Biochemist: The target is an aminotransferase from Bacteroidota: MKIESTSANGNFEIKNNGKKLLELIYSNWFASNAQTSFNSINIEIKPKSIWQNKFDILKNGINKGDISFNWKGNVIIKLENENKVQNQYLLKAIGFWKLGFELIDEKENKILFLKPNFNWKKVNYNYEVELNDQEENKELIELLIYSGFGANLYMTMMMAG

The starting minibinder is: GRIVTLEEALREAKRAFRNMRIAARLIMKRYPDISEEELDRAAREELEELREEFRGLRYESEEDRRRVLEEFDEAAREFLEYVRRLWRESR

The predicted pose of the binder on its target:
């Protein structure tokens, strides 16, 4: 499974075995507002602050979570499940020799890993997705939307300097 | 939470201010018509939130916490001056 850049402004597709599952599209070139359709719902990620460090997740116009960049360099993803219980995930930038992004839950279980590679054609990053012994499912693909958004957010904040 | 050393906390604060300076430059591009008052208020609100995060860490000693907050406050003053300079230069 892969996250593939489709533009310099951060748009990306999620593909499985070459088949496009969805595309996340940003409303402008600074990637402030992004949206996609997945599993027959419209998902929108909207900034809450001029700092572009806090975002609401809207599903069919209803707030179901948020994404935030901690200035210390972590991305936090909070999602409301069907029982209205909020689950929290941490997207950590890690690397010994190469940068990568590890998504972990509140119990520190490793969910997935994003391995970036530079896409010279789009002048942006692709990510190879490693599922940590988990089978792909709709919930995992949804987490991959937010993880791709979070990785791009990290790259904007940390690598632009 | 785990107990943080003085060195770790100071390193984290330095990293945070580096990231905030980058974000301030992006604000100037995205909101070219932002007023000085609005930018200053937004910066101070973020600094207050960040300060409380550093205040709430578990330190080895209260002296360490005091030292980190002193360094934070100095860096915050420098950041606010930086933000004002960015605003002036964008006019």
């Amino acid at each position: 499974m892969k996250i593939e850049s489709t533009s310099a402004n951060g748009n990306f597709e999620i593909k499985n075995n070459g088949k496009k599952l969805l595309e996340l599209i940003y409303s402008n070139w600074f990637a402030s507002n992004a949206q996609t359709s997945f599993n027959s719902i419209n998902i929108e990620i909207k900034p809450k602050s001029i700092w572009q460090n806090k975002f609401d997740i809207l599903k069919n116009g209803i707030n179901k979570g948020d994404i935030s960049f901690n200035w210390k360099g972590n991305v936090i993803i909070k999602l409301e499940n069907e029982n209205k219980v909020q689950n929290q995930y941490l997207l950590k930038a890690i690397g010994f020799w190469k940068l990568g992004f590890e998504l972990i839950d509140e119990k520190e279980n490793k969910i997935l890993f994003l391995k970036p590679n530079f896409n010279w054609k789009k002048v942006n990053y692709n990510y190879e997705v490693e599922l940590n012994d988990q089978e792909e499912n709709k919930e995992l693909i949804e987490l991959l939307i937010y993880s791709g958004f979070g990785a791009n957010l990290y790259m904007t904040m940390m690598m632009a300097g | 939470g785990r107990i943080v050393t003085l060195e770790e906390a100071l390193r984290e604060a330095k990293r945070a201010f580096r990231n905030m300076r980058i974000a301030a430059r992006l604000i100037m591009k995205r909101y070219p018509d932002i007023s000085e008052e609005e930018l200053d208020r937004a910066a101070r609100e973020e600094l207050e939130e960040l300060r409380e995060e550093f205040r709430g860490l578990r330190y080895e000693s209260e002296e360490d916490r005091r030292r980190v907050l002193e360094e934070f406050d100095e860096a915050a003053r420098e950041f606010l001056e930086y933000v004002r300079r960015l605003w002036r230069e964008s006019r």

Structural biologist: Every structure and binding effect here comes from prediction, not from laboratory measurement.

Biochemist: Could the binder changes I22W and Y31M weaken the interaction?

Structural biologist: Unlikely; they are predicted to strengthen it. On helix 1, W22 keeps isoleucine's contacts with target M157 and G161, adds A160 and hydrogen-bonds to the T156 backbone. Loop residue M31 still touches target I50 but loses tyrosine's hydrogen bond to Q52. Neither change can be credited alone, and both enter the running best.

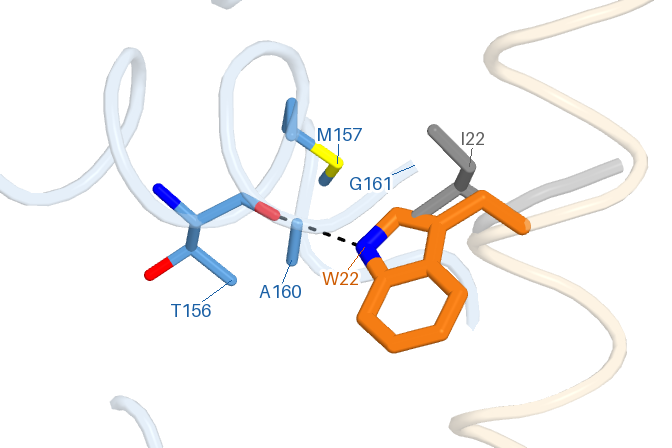
I22W beside target T156, M157, A160 and G161, with the old side chain gray, the new one orange and target residues blue. In every panel, a dashed line is a polar contact in that particular model; only those that persist from model to model count as bonds in the text.

Biochemist: Is A42S favourable or unfavourable for binding?

Structural biologist: Favourable, by prediction, so it is carried forward. This helix 2 position still touches target I50 and hydrogen-bonds to W51, as alanine does through its backbone. Serine's small hydroxyl may offer that tryptophan a better partner.

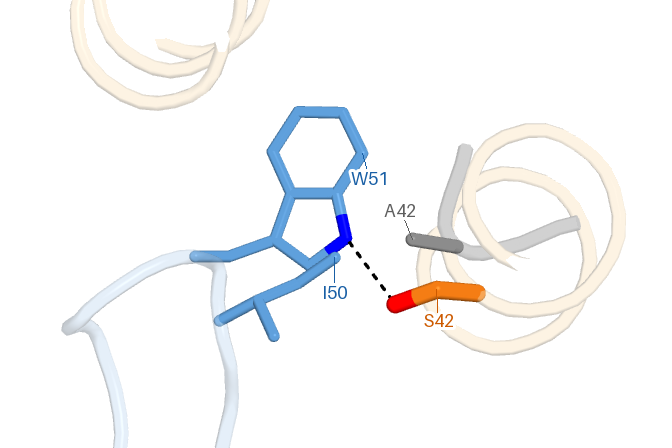
A42S with target I50 and W51.

Biochemist: Tell me if A23V with A43E compromises binding.

Structural biologist: Yes, predicted binding is severely compromised. Both alanines lie against target W51. Valine keeps position 23's contacts with target W51 and W71 and adds M157, while glutamate puts a charge beside W51. Crowding or charge burial could be responsible, and both alanines stay.

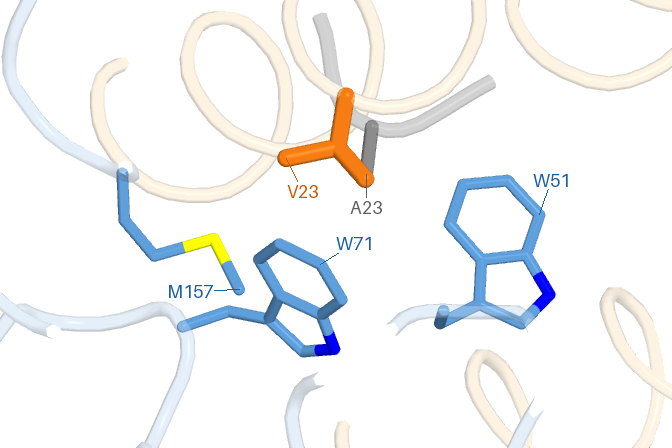
A23V among target W51, W71 and M157.

Biochemist: Describe the binding consequence of E12M.

Structural biologist: Decline, as modelled. Both side chains touch target K72 from helix 1, but methionine removes a negative charge near that lysine, which may explain the loss.

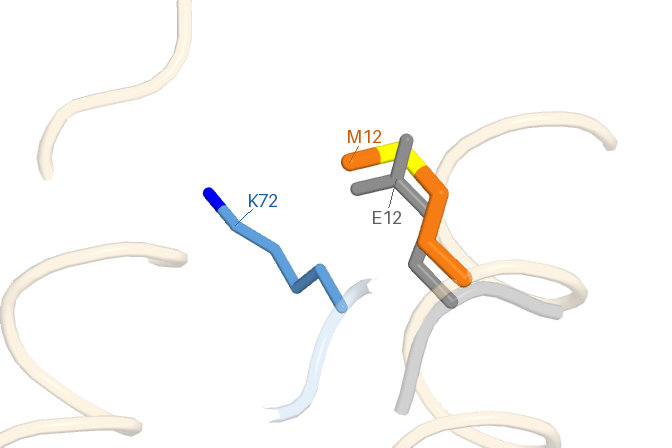
E12M next to target K72.

Biochemist: Could R18Y weaken the interaction?

Structural biologist: Yes, it is expected to. Tyrosine keeps arginine's contact from helix 1 to target G161 and adds a hydrogen bond to its backbone, so the contacts don't explain the decline.

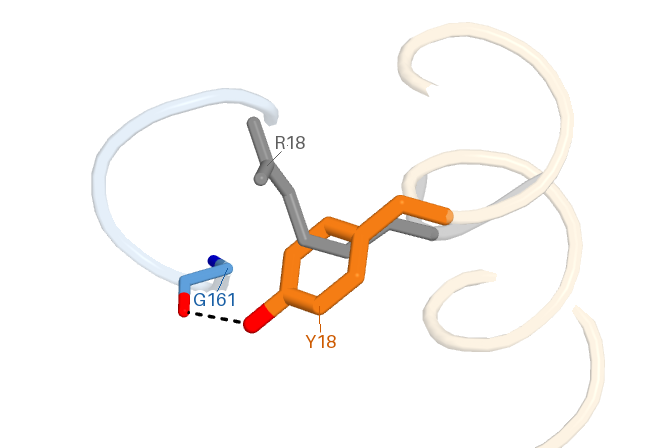
R18Y beside target G161.

Biochemist: State whether E46N is favourable or unfavourable.

Structural biologist: Strongly unfavourable in the prediction. From helix 2, E46 rests against target W51, hydrogen-bonds to N53 and W71, and forms a salt bridge with K54. The shorter, neutral asparagine probably cannot sustain that network, though the variant cannot be reliably placed on the target.

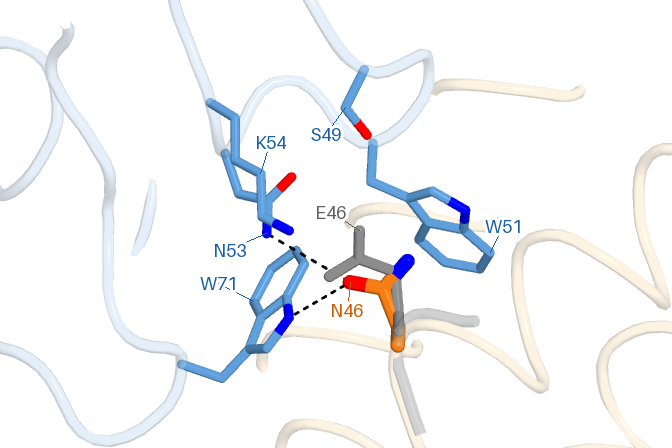
E46N with target S49, W51, N53, K54 and W71.

Biochemist: Does E46L compromise binding?

Structural biologist: Yes, computed binding falls sharply. Leucine touches target W51 and W71 but loses glutamate's hydrogen bonds and salt bridge. Hydrophobic contact apparently cannot replace them.

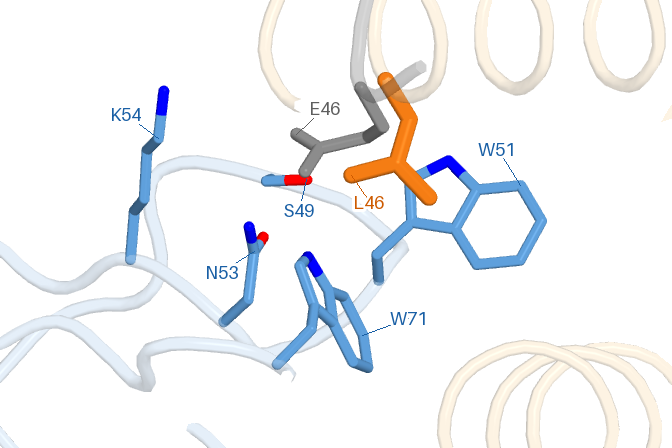
E46L among target W51, N53, K54 and W71.

Biochemist: What follows from S42N, A43D and L57P together?

Structural biologist: Decline, predicted to be large. In the running best, S42 hydrogen-bonds to target W51, A43 lies against that same ring, and loop residue L57 only grazes target K72. The variant's placement is uncertain. Crowding, buried charge or proline's backbone constraint could each contribute.

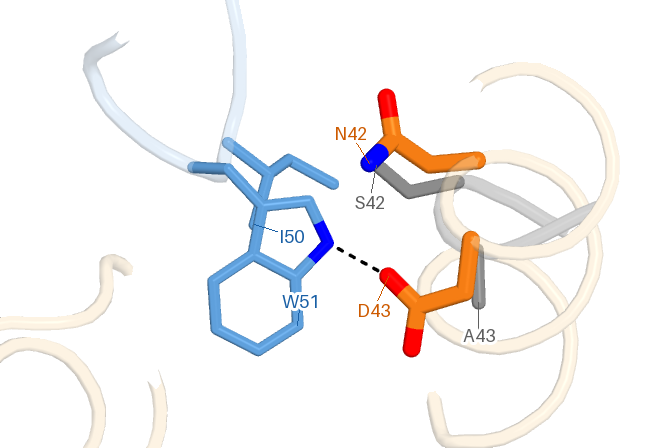
S42N and A43D beside target I50 and W51.

Biochemist: Might E46D weaken the interaction?

Structural biologist: Yes, greatly, according to the prediction, which gives no dependable arrangement. Aspartate keeps the charge but is one carbon shorter. Taken with asparagine and leucine, this suggests that engaging target N53, K54 and W71 takes both glutamate's reach and its carboxylate.

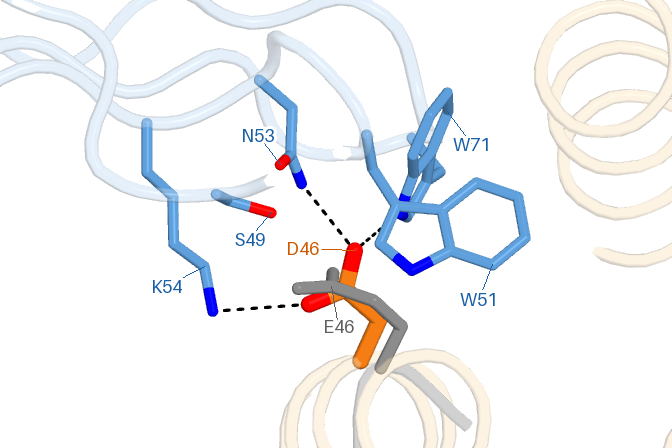
E46D near target W51, N53, K54 and W71.

Biochemist: Is R15H with N19D favourable or unfavourable?

Structural biologist: Very unfavourable, as computed. On helix 1, R15 touches target M158, while N19 lies against target W71 and hydrogen-bonds to its backbone. The new contacts are unclear. Aspartate lacks asparagine's hydrogen-bond donor and brings charge to a hydrophobic patch, but the shorter histidine could also be responsible.

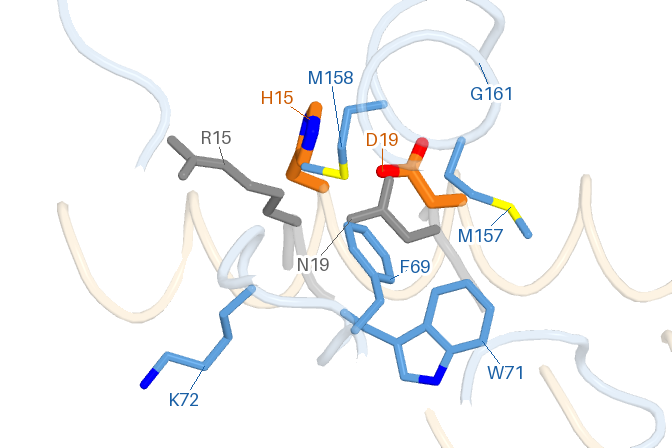
R15H and N19D with target F69, W71, K72, M157 and M158.

Biochemist: Tell me if N19I compromises binding.

Structural biologist: It doesn't; it strengthens predicted binding. Isoleucine gives up the hydrogen bond to the target backbone and nestles among F69, W71, M157 and M158. Those aromatic and methionine side chains seem to prefer a nonpolar neighbour. Binder R18 also gains a hydrogen bond to the backbone of target G161. N19I joins the running best.

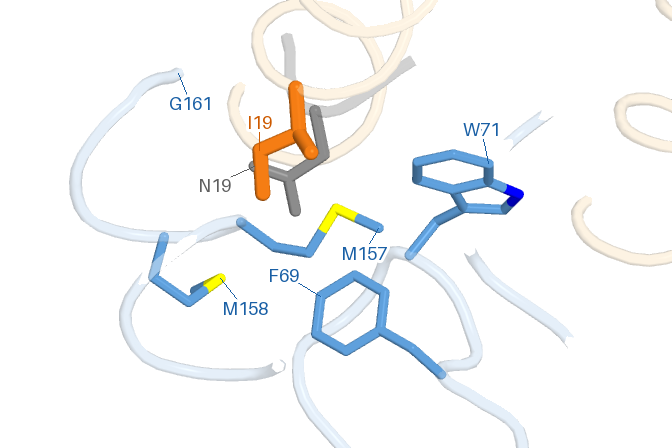
N19I among target F69, W71, M157 and M158.

Biochemist: Give me a verdict on the effect of A43L.

Structural biologist: Decline, and a steep one as modelled. Alanine's methyl group sits against target W51, probably leaving too little room for leucine, although no trustworthy complex emerges to show it.

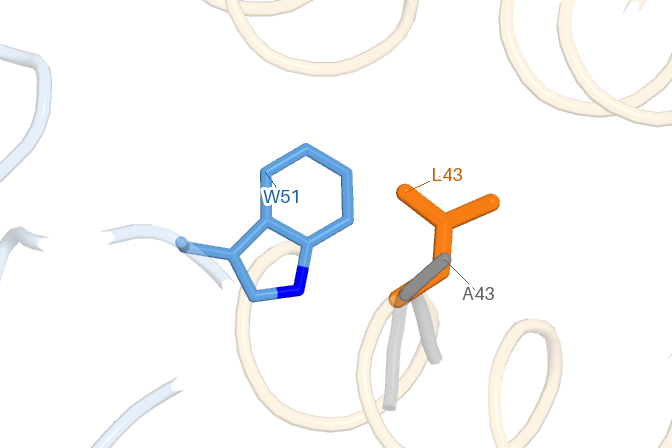
A43L beside target W51.

Biochemist: Could R11F, A13M and M31Y together weaken the interaction?

Structural biologist: Unlikely; the prediction is stronger binding. Positions 11 and 13 on helix 1 make no consistent target contact before or after, and the restored Y31 touches target I50 as methionine does. Elsewhere, binder W22 gains contact with target F30, and binder R30 hydrogen-bonds to that residue's backbone. The contacts don't reveal which change matters; all three enter the running best.

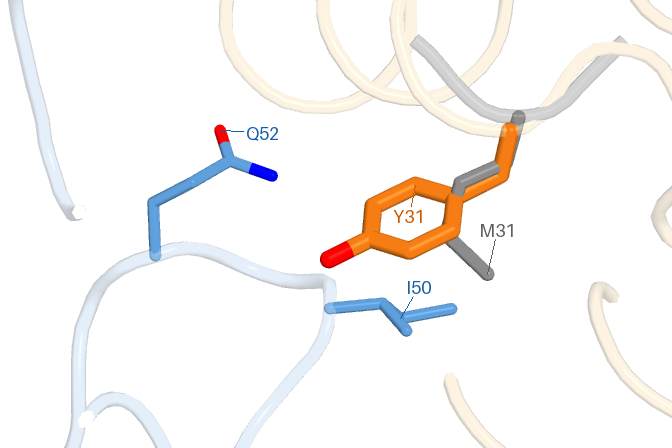
M31Y with target I50 and Q52.

Biochemist: State whether A43Y is favourable or unfavourable.

Structural biologist: Highly unfavourable for predicted binding. Its contacts cannot be assigned, but tyrosine is far bulkier than the alanine touching target W51. Every variant that enlarges this position fares much worse, consistent with a tight space.

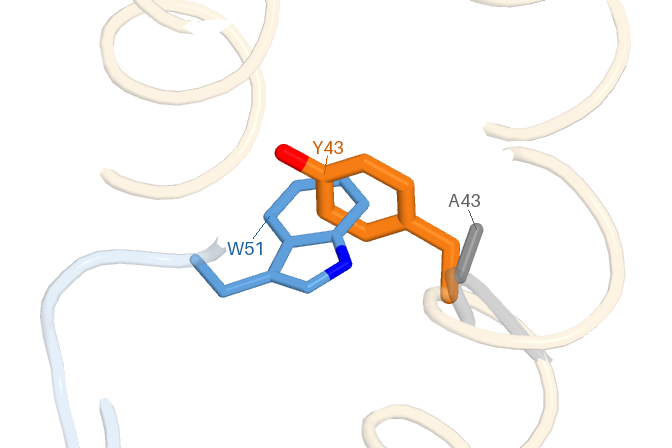
A43Y laid onto the earlier design's pose, beside target W51.

Biochemist: Does S42I compromise binding?

Structural biologist: Yes, the expected loss is large, and the binding geometry is unresolved. Isoleucine has no hydroxyl to hydrogen-bond with target W51, and its branched bulk may also get in the way.

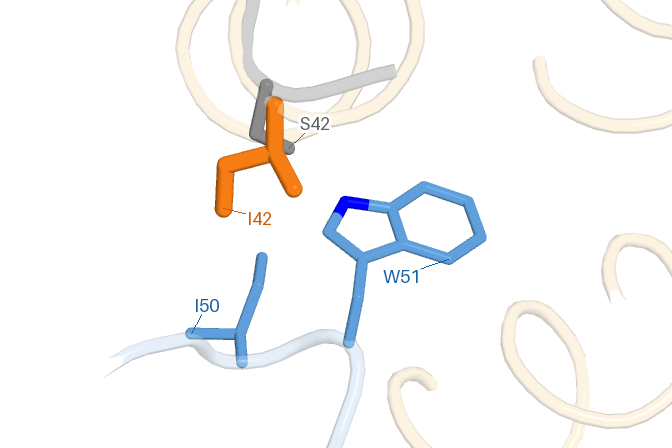
S42I laid onto the earlier design's pose, near target I50 and W51.

Biochemist: Sum up A24L with F54L.

Structural biologist: Decline, by prediction. On helix 1, L24 still touches target W51, perhaps crowding it. On helix 2, L54 loses phenylalanine's steady contact with target K72. Either could account for the result, and neither is kept.

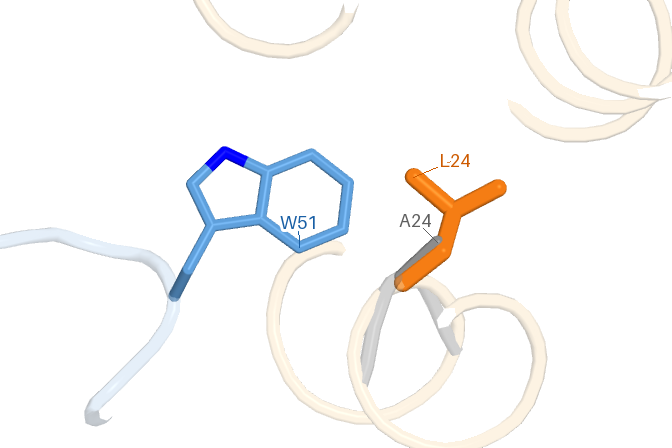
A24L next to target W51.

Biochemist: Which design comes out best overall?

Structural biologist: The one carrying R11F, A13M, N19I, I22W and A42S, predicted to bind far better than the start: GRIVTLEEALFEMKRAFRIMRWAARLIMKRYPDISEEELDRSAREELEELREEFRGLRYESEEDRRRVLEEFDEAAREFLEYVRRLWRESR

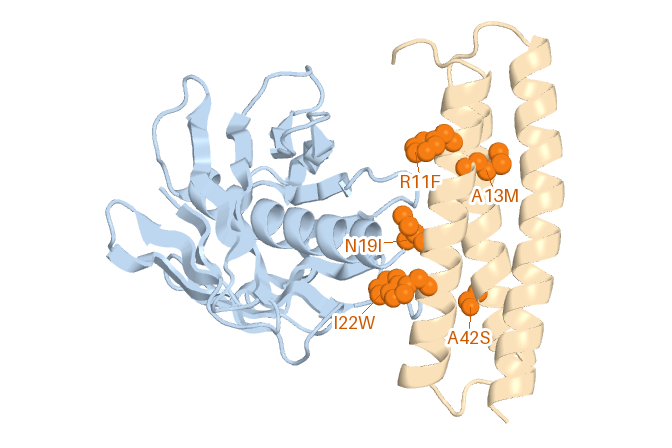
The whole final complex, with the target pale blue, the binder pale orange and side chains that differ from the start as orange spheres.

Biochemist: What does this target want from a binder?

Structural biologist: The predictions favour a close fit around target W51 and W71. Binder A23, A24, I27, A43 and F79 surround the first, while A16, M20, A23 and L50 meet the second. Nearby, larger hydrophobic side chains suit the surface: isoleucine at binder position 19 against target F69, W71, M157 and M158, and probably tryptophan at 22 against target F30 and the stretch from T156 to G161.

The favoured polar contacts are specific: a small serine at binder position 42 to hydrogen-bond with target W51, and glutamate at 46 to reach target N53, K54 and W71. Glutamate is also preferred to methionine at binder position 12, and arginine to tyrosine at 18.

The predictions argue against shortening or neutralizing binder E46 and against adding bulk at S42 or A43. Enlarging binder A23 or A24, replacing R15 or F54, or putting a charge at 19 also looks risky, though that evidence comes only from combined changes.